An aspartate on a helix, with an arginine beside it and a hydrophobic strip running past it, marks the binding site on this methyl-accepting chemotaxis sensory transducer from Comamonadaceae. The binder is a nanobody, and both chains are numbered sequentially rather than by an antibody scheme. All structures are computer models, and all binding outcomes are predicted from them, not measured.

Target sequence: MTAVVKEIRLGWSLEVSHLKHQIQAAASWKPETAALRRDLEIMAEVGNEVFGEGTHWIEERTVPTKPE

Starting nanobody: QVQLVESGGGVVQTGDSLMLSCTVSGHNFDDNWMGWFRQTPRKQREFVAAISSTGLFTIYGNSVKGRFTVSRDNAKNMVYLRMNSLKPEDTAVYFCAVPSGSGGSVFKSSSYSYWGQGTQVTVSS

At the start, the binder's CDR2 loop hydrogen-bonds to that aspartate, target Asp39. Binder Trp33, Phe57, Ile59, Val106 and Phe107 lie along the strip, from target Leu36 to Val50. Each mutant is made from, and compared with, the best design so far.

## Mutant 1

Ser53 to Arg replaces a CDR2 serine that hydrogen-bonds to target Asp39. The predicted effect on binding is strongly detrimental. No reliable pose emerges, perhaps because a long cationic chain fits poorly beside target Arg38.

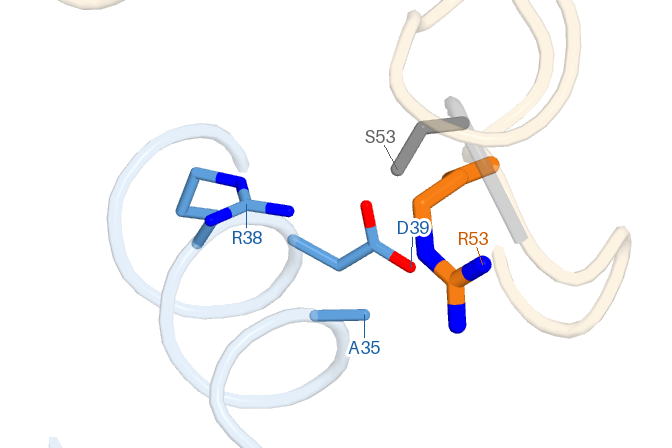
Ser53 to Arg near target Ala35, Arg38 and Asp39, with the old side chain gray, the new one orange and target residues blue. In every panel, a dashed line is a polar contact in that particular model; the text follows the consensus of the predictions, so the two can differ.

## Mutant 2

The binder is altered by Ser52 to Ala and Gly101 to Pro. Ser52 hydrogen-bonds to and packs against target Asp39, while Gly101, in CDR3, has no lasting target contact. The modelled grip tightens, and both swaps are kept. Ala52 retains the packing, and binder Thr54 now also rests against Asp39. Pro101 makes no steady contact but may stiffen the loop; neither swap can be credited alone.

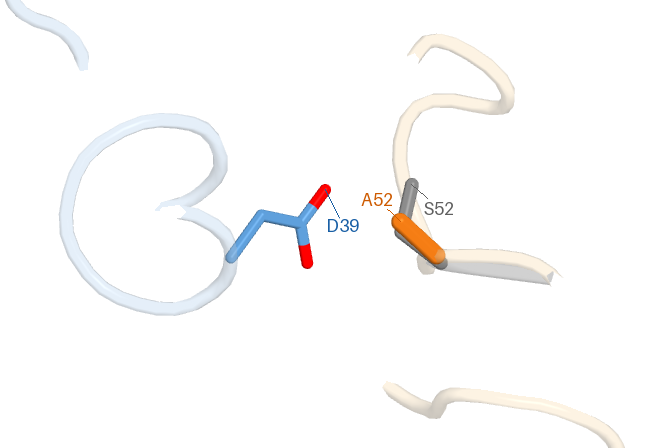
Ser52 to Ala beside target Asp39.

## Mutant 3

Gly104 to Leu changes a CDR3 position with no steady target contact. The binder shows a large loss in predicted affinity. Leu104 only grazes target Glu45, which does not explain the drop.

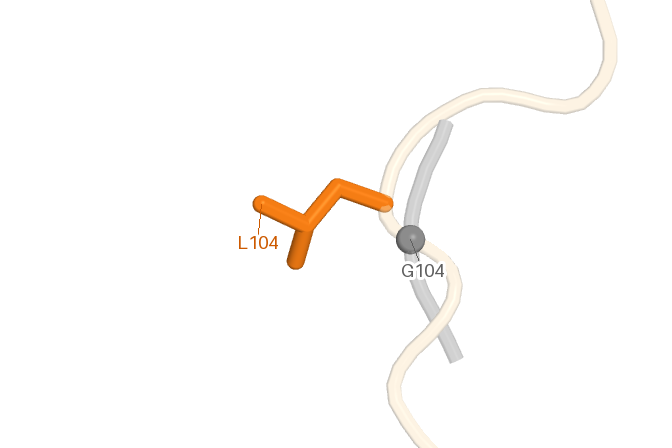
Gly104 to Leu, with no target residue close enough to draw.

## Mutant 4

Ser100 to Gly removes a CDR3 side chain that does not consistently reach the target. This mutant is predicted to bind about as strongly as the best design so far, and is not adopted. Gly100 likewise makes no lasting contact.

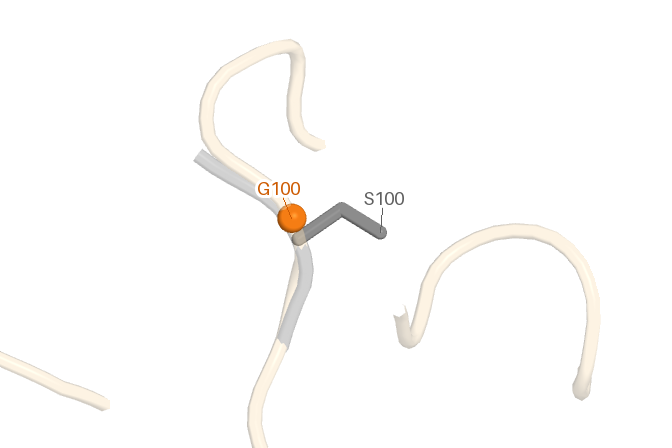
Ser100 to Gly, with no target residue within drawing range.

## Mutant 5

Thr54 to Ser and Ile59 to Val each trim a CDR2 side chain. Thr54 packs against target Ala35 and Asp39 and hydrogen-bonds to the latter; Ile59 covers target Met43 and Val46. Together, the swaps produce a loss in computed binding. Val59 keeps its partners, but Ser54 retains only side-chain hydrogen bonding. Binder Ser53 also releases Asp39, and binder Val106 leaves Val46, suggesting a looser fit overall.

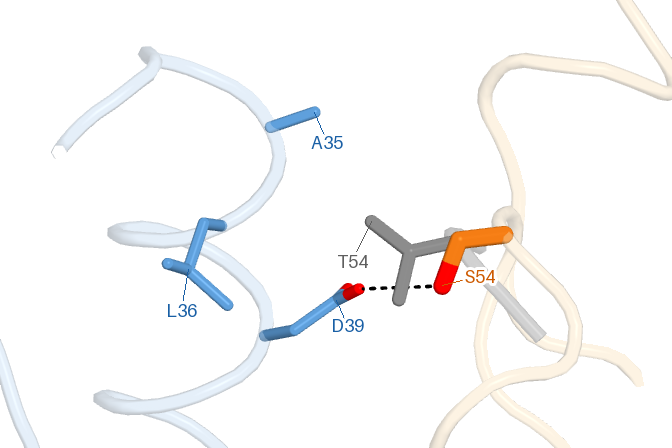
Thr54 to Ser near target Ala35, Leu36 and Asp39.

## Mutant 6

Leu56 to Asp changes a CDR2 residue that brushes target Lys30 and Leu36. The predicted effect is strongly detrimental. The complex has no dependable pose; an acid may be unwelcome near Leu36 and Asp39, despite the neighboring lysine.

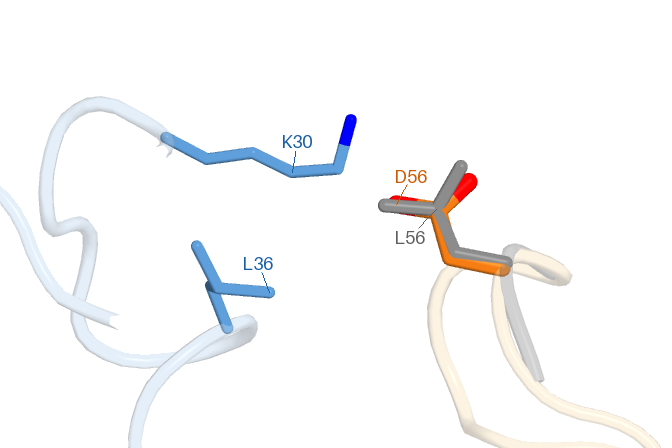
Leu56 to Asp near target Lys30 and Leu36, overlaid on the earlier design's pose.

## Mutant 7

The binder receives Asp31 to Asn and Thr54 to Ile. Asp31, in CDR1, initially salt-bridged to target Arg38 but now only skims it; Thr54 hydrogen-bonds to target Asp39. The modelled grip loosens greatly. No clear pose remains, plausibly because isoleucine lacks threonine's hydroxyl, although Asn31 may contribute.

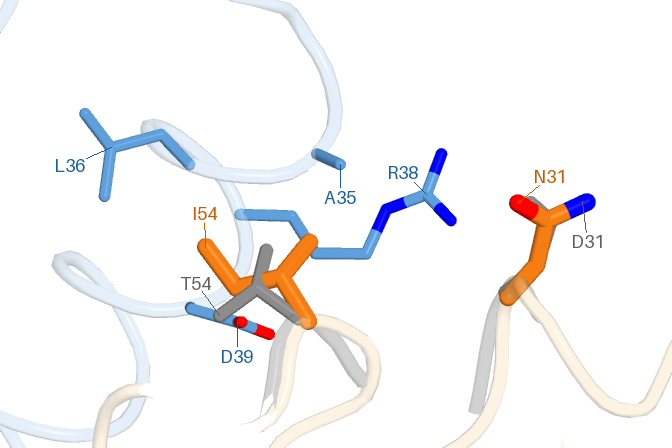
Thr54 to Ile and Asp31 to Asn near target Ala35, Leu36, Arg38 and Asp39, overlaid on the earlier pose.

## Mutant 8

Asp31 to Ser accompanies Ser105 to Gly. Asp31 lightly touches target Arg38, and Ser105, in CDR3, hydrogen-bonds to target Glu49. After these swaps, predicted affinity falls. Ser31 gains a backbone hydrogen bond with Arg38, but Gly105 scarcely reaches Glu49. The lost hydroxyl at 105 or the lost charge at 31 could be responsible.

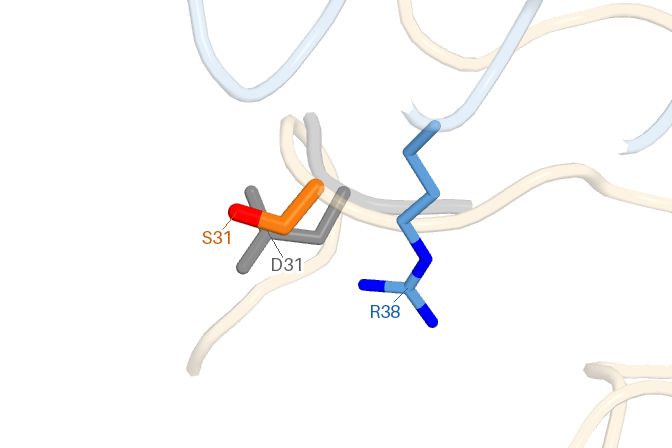
Asp31 to Ser beside target Arg38.

## Mutant 9

Ala52 to Ile enlarges a residue packed against target Asp39. This mutant is expected to bind far more weakly. Its pose is uncertain, suggesting too little room for a branched side chain.

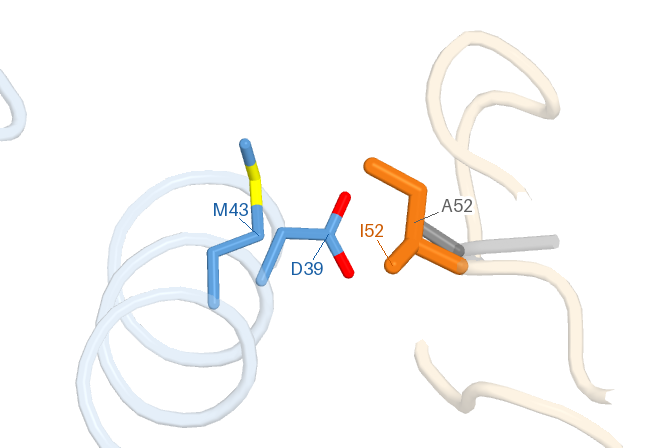
Ala52 to Ile near target Asp39 and Met43.

## Mutant 10

Pro99 to Leu changes a CDR3 residue without steady target contact. The swap produces a gain in predicted binding and is carried forward. Leu99 just reaches target Ile42, and binder Trp33 gains packing against Asp39. Leucine may extend the hydrophobic face or let the loops settle closer.

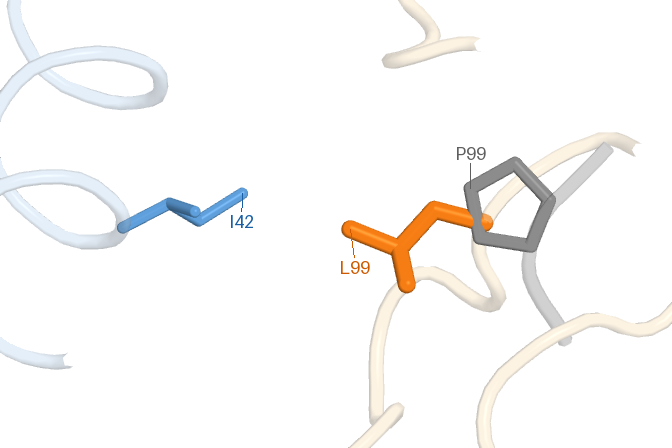
Pro99 to Leu beside target Ile42.

## Mutant 11

Trp33 to Lys replaces a CDR1 ring that hydrogen-bonds to target Asp39 and packs against Asp39, Ile42 and Met43. The computed effect is strongly detrimental. No convincing pose forms. Lysine could pair with the acid, but probably cannot replace the ring's broad hydrophobic surface.

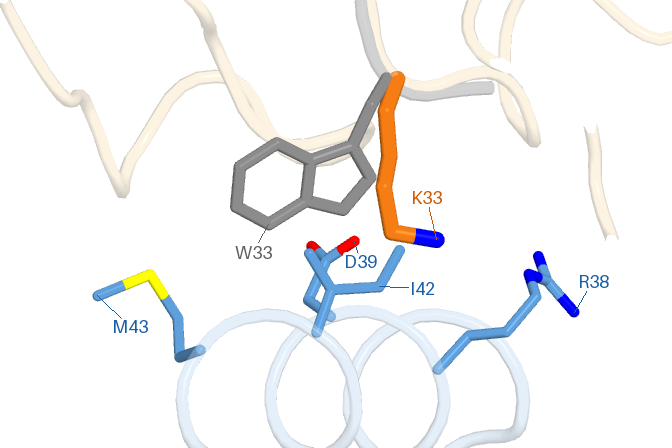
Trp33 to Lys near target Arg38, Asp39, Ile42 and Met43, overlaid on the earlier pose.

## Mutant 12

The binder is altered by Ala52 to Phe and Ser105 to Tyr, at positions that respectively pack against target Asp39 and hydrogen-bond to target Glu49. Its predicted grip is greatly loosened. The model finds no reliable arrangement. Crowding at 52 would agree with the isoleucine result, leaving tyrosine's role unclear.

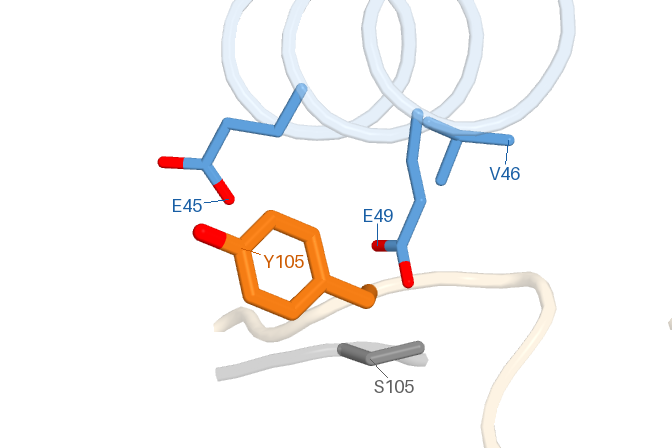
Ser105 to Tyr near target Glu45, Val46 and Glu49.

## Mutant 13

Ala52 to Asn and Ser105 to Arg change the same contacts with target Asp39 and Glu49. The binder shows a loss in predicted affinity. Asn52 packs against and hydrogen-bonds to Asp39, but binder Ser53 loses its bonds there and binder Thr54 leaves Ala35. Arg105 gives up Glu49 and only brushes Glu45. New CDR3 contacts with target Arg38 and Ile42 apparently do not compensate.

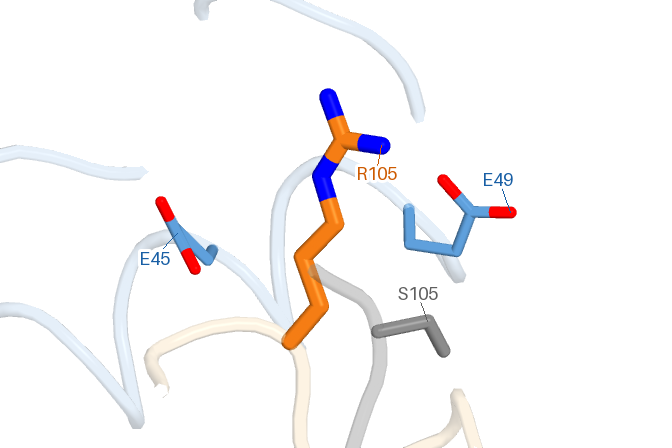
Ser105 to Arg near target Glu45 and Glu49.

## Mutant 14

Phe107 to Val shrinks a CDR3 residue lying across target Val46, Glu49 and Val50. This mutant is predicted to bind far more weakly. Val107 makes only glancing contact with Glu49 and seems too short to cover the target's valines.

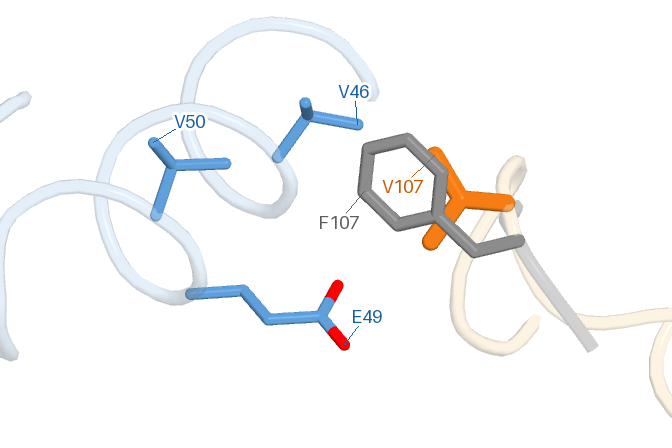
Phe107 to Val near target Val46, Glu49 and Val50.

## Mutant 15

Ser53 to Lys is combined with Leu56 to Asp. Ser53 hydrogen-bonds to target Asp39, and Leu56 grazes target Lys30 and Leu36. The pair produces a large loss in modelled binding. No dependable pose results; Asp56 alone behaves similarly, so lysine's share is unknown.

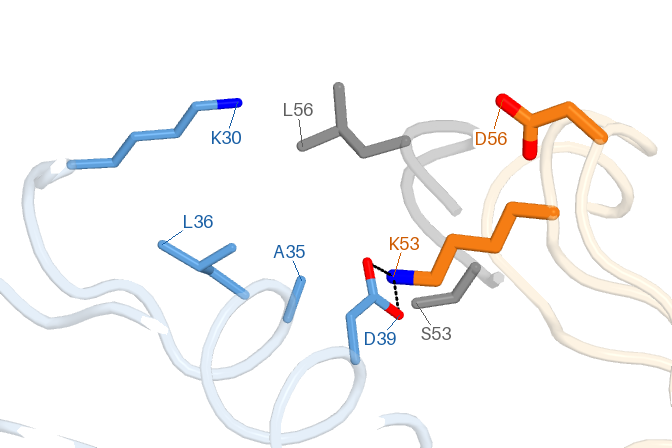
Ser53 to Lys and Leu56 to Asp near target Lys30, Ala35, Leu36 and Asp39.

## Mutant 16

Trp33 to Arg and Ala52 to Arg replace residues packed against target Asp39, with Trp33 also covering Ile42 and Met43. The predicted effect is strongly detrimental. The pose is unresolved, suggesting that opposite charge cannot make up for poor shape around this aspartate.

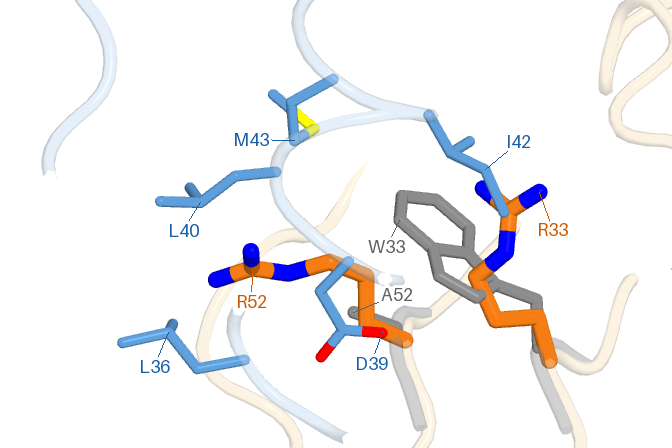
Trp33 to Arg and Ala52 to Arg near target Leu36, Asp39, Leu40, Ile42 and Met43, overlaid on the earlier pose.

## Mutant 17

The binder receives Thr54 to Lys and Phe107 to Ile. Thr54 contacts target Ala35 and Asp39, while Phe107 spans target Val46, Glu49 and Val50. The computed grip loosens sharply. Lys54 makes no steady contact, Ile107 keeps only Val46, and binder Ala52 and Ser53 lose Asp39. Binder Val106 gains target Ile42, but both ends of the interface appear weakened.

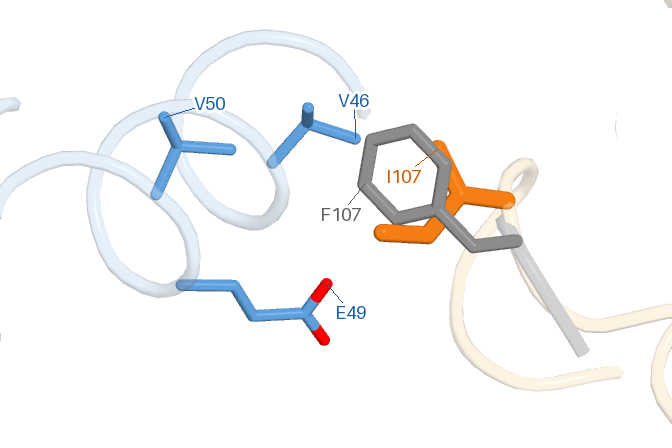
Phe107 to Ile near target Val46, Glu49 and Val50.

## Mutant 18

Ser53 to Ile is paired with Gly104 to Leu. Ser53 hydrogen-bonds to target Asp39 through side chain and backbone, and Gly104 now brushes target Glu45. After these swaps, predicted affinity rises, and both are kept. Ile53 retains the backbone bond and packs against target Ala35 and Arg38, while Leu104 rests on Glu45. Binder Leu99 settles against Ile42, and binder Ser100 and Pro101 form backbone hydrogen bonds with Arg38, though binder Val106 leaves Val46. Leu104 alone fared badly earlier, so its effect may depend on Ile53 or Leu99.

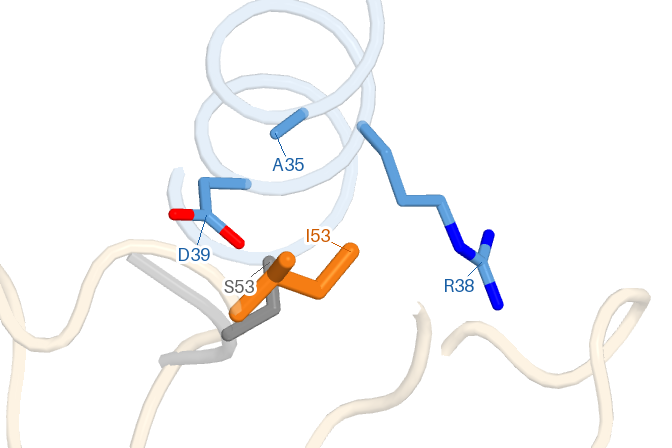
Ser53 to Ile near target Ala35, Arg38 and Asp39.

## Mutant 19

Leu104 to Phe enlarges the residue resting on target Glu45. This mutant is predicted to bind about as strongly as the best design so far, and is not adopted. Phe104 additionally packs against target Glu41 and Ile42, so wider contact brings no evident benefit.

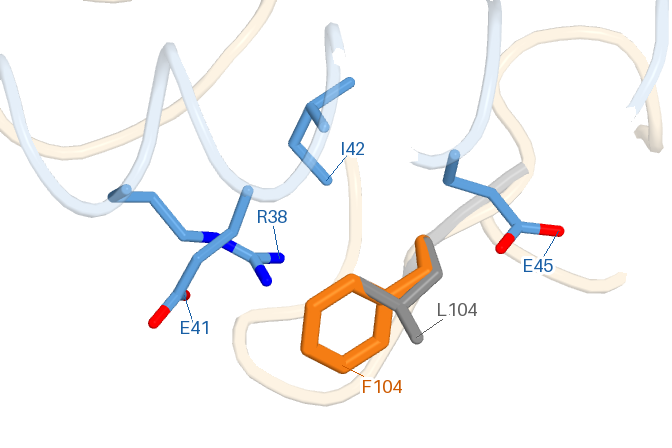
Leu104 to Phe near target Arg38, Glu41, Ile42 and Glu45.

## What the target favors

The best design overall is mutant 18, carrying Ser52 to Ala, Ser53 to Ile, Pro99 to Leu, Gly101 to Pro and Gly104 to Leu. It is predicted to bind far better than the starting nanobody, with moderate confidence in the modelled interface.

Final nanobody: QVQLVESGGGVVQTGDSLMLSCTVSGHNFDDNWMGWFRQTPRKQREFVAAIAITGLFTIYGNSVKGRFTVSRDNAKNMVYLRMNSLKPEDTAVYFCAVLSPSGLSVFKSSSYSYWGQGTQVTVSS

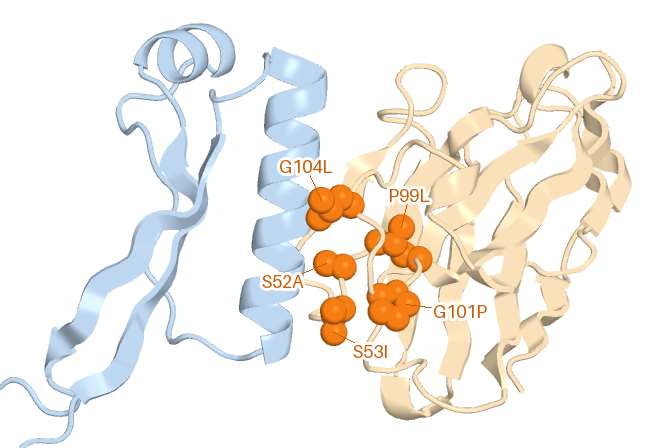
The final complex, with the target pale blue, the binder pale orange and side chains that differ from the start as orange spheres.

The predictions favor surrounding target Asp39 with close-fitting, uncharged binder residues: tryptophan at 33, a small side chain at 52, threonine at 54, and an isoleucine at 53 that also packs against Ala35 and Arg38. Along the target's hydrophobic strip, they favor leucine at 99 near Ile42 and a large aromatic at 107 over Val46 and Val50. Binder Phe57 and Ile59 cover the stretch around Met43, though neither is tested alone. CDR3 backbone bonds to target Arg38 and binder Ser105's bond to Glu49 complete the interface, with leucine or phenylalanine tolerated at 104 in the final background.

The predictions argue against bulk at 52, an acid at 56 and a smaller side chain at 107. Although the site is acidic, every mutant that introduces lysine or arginine is predicted to bind more weakly.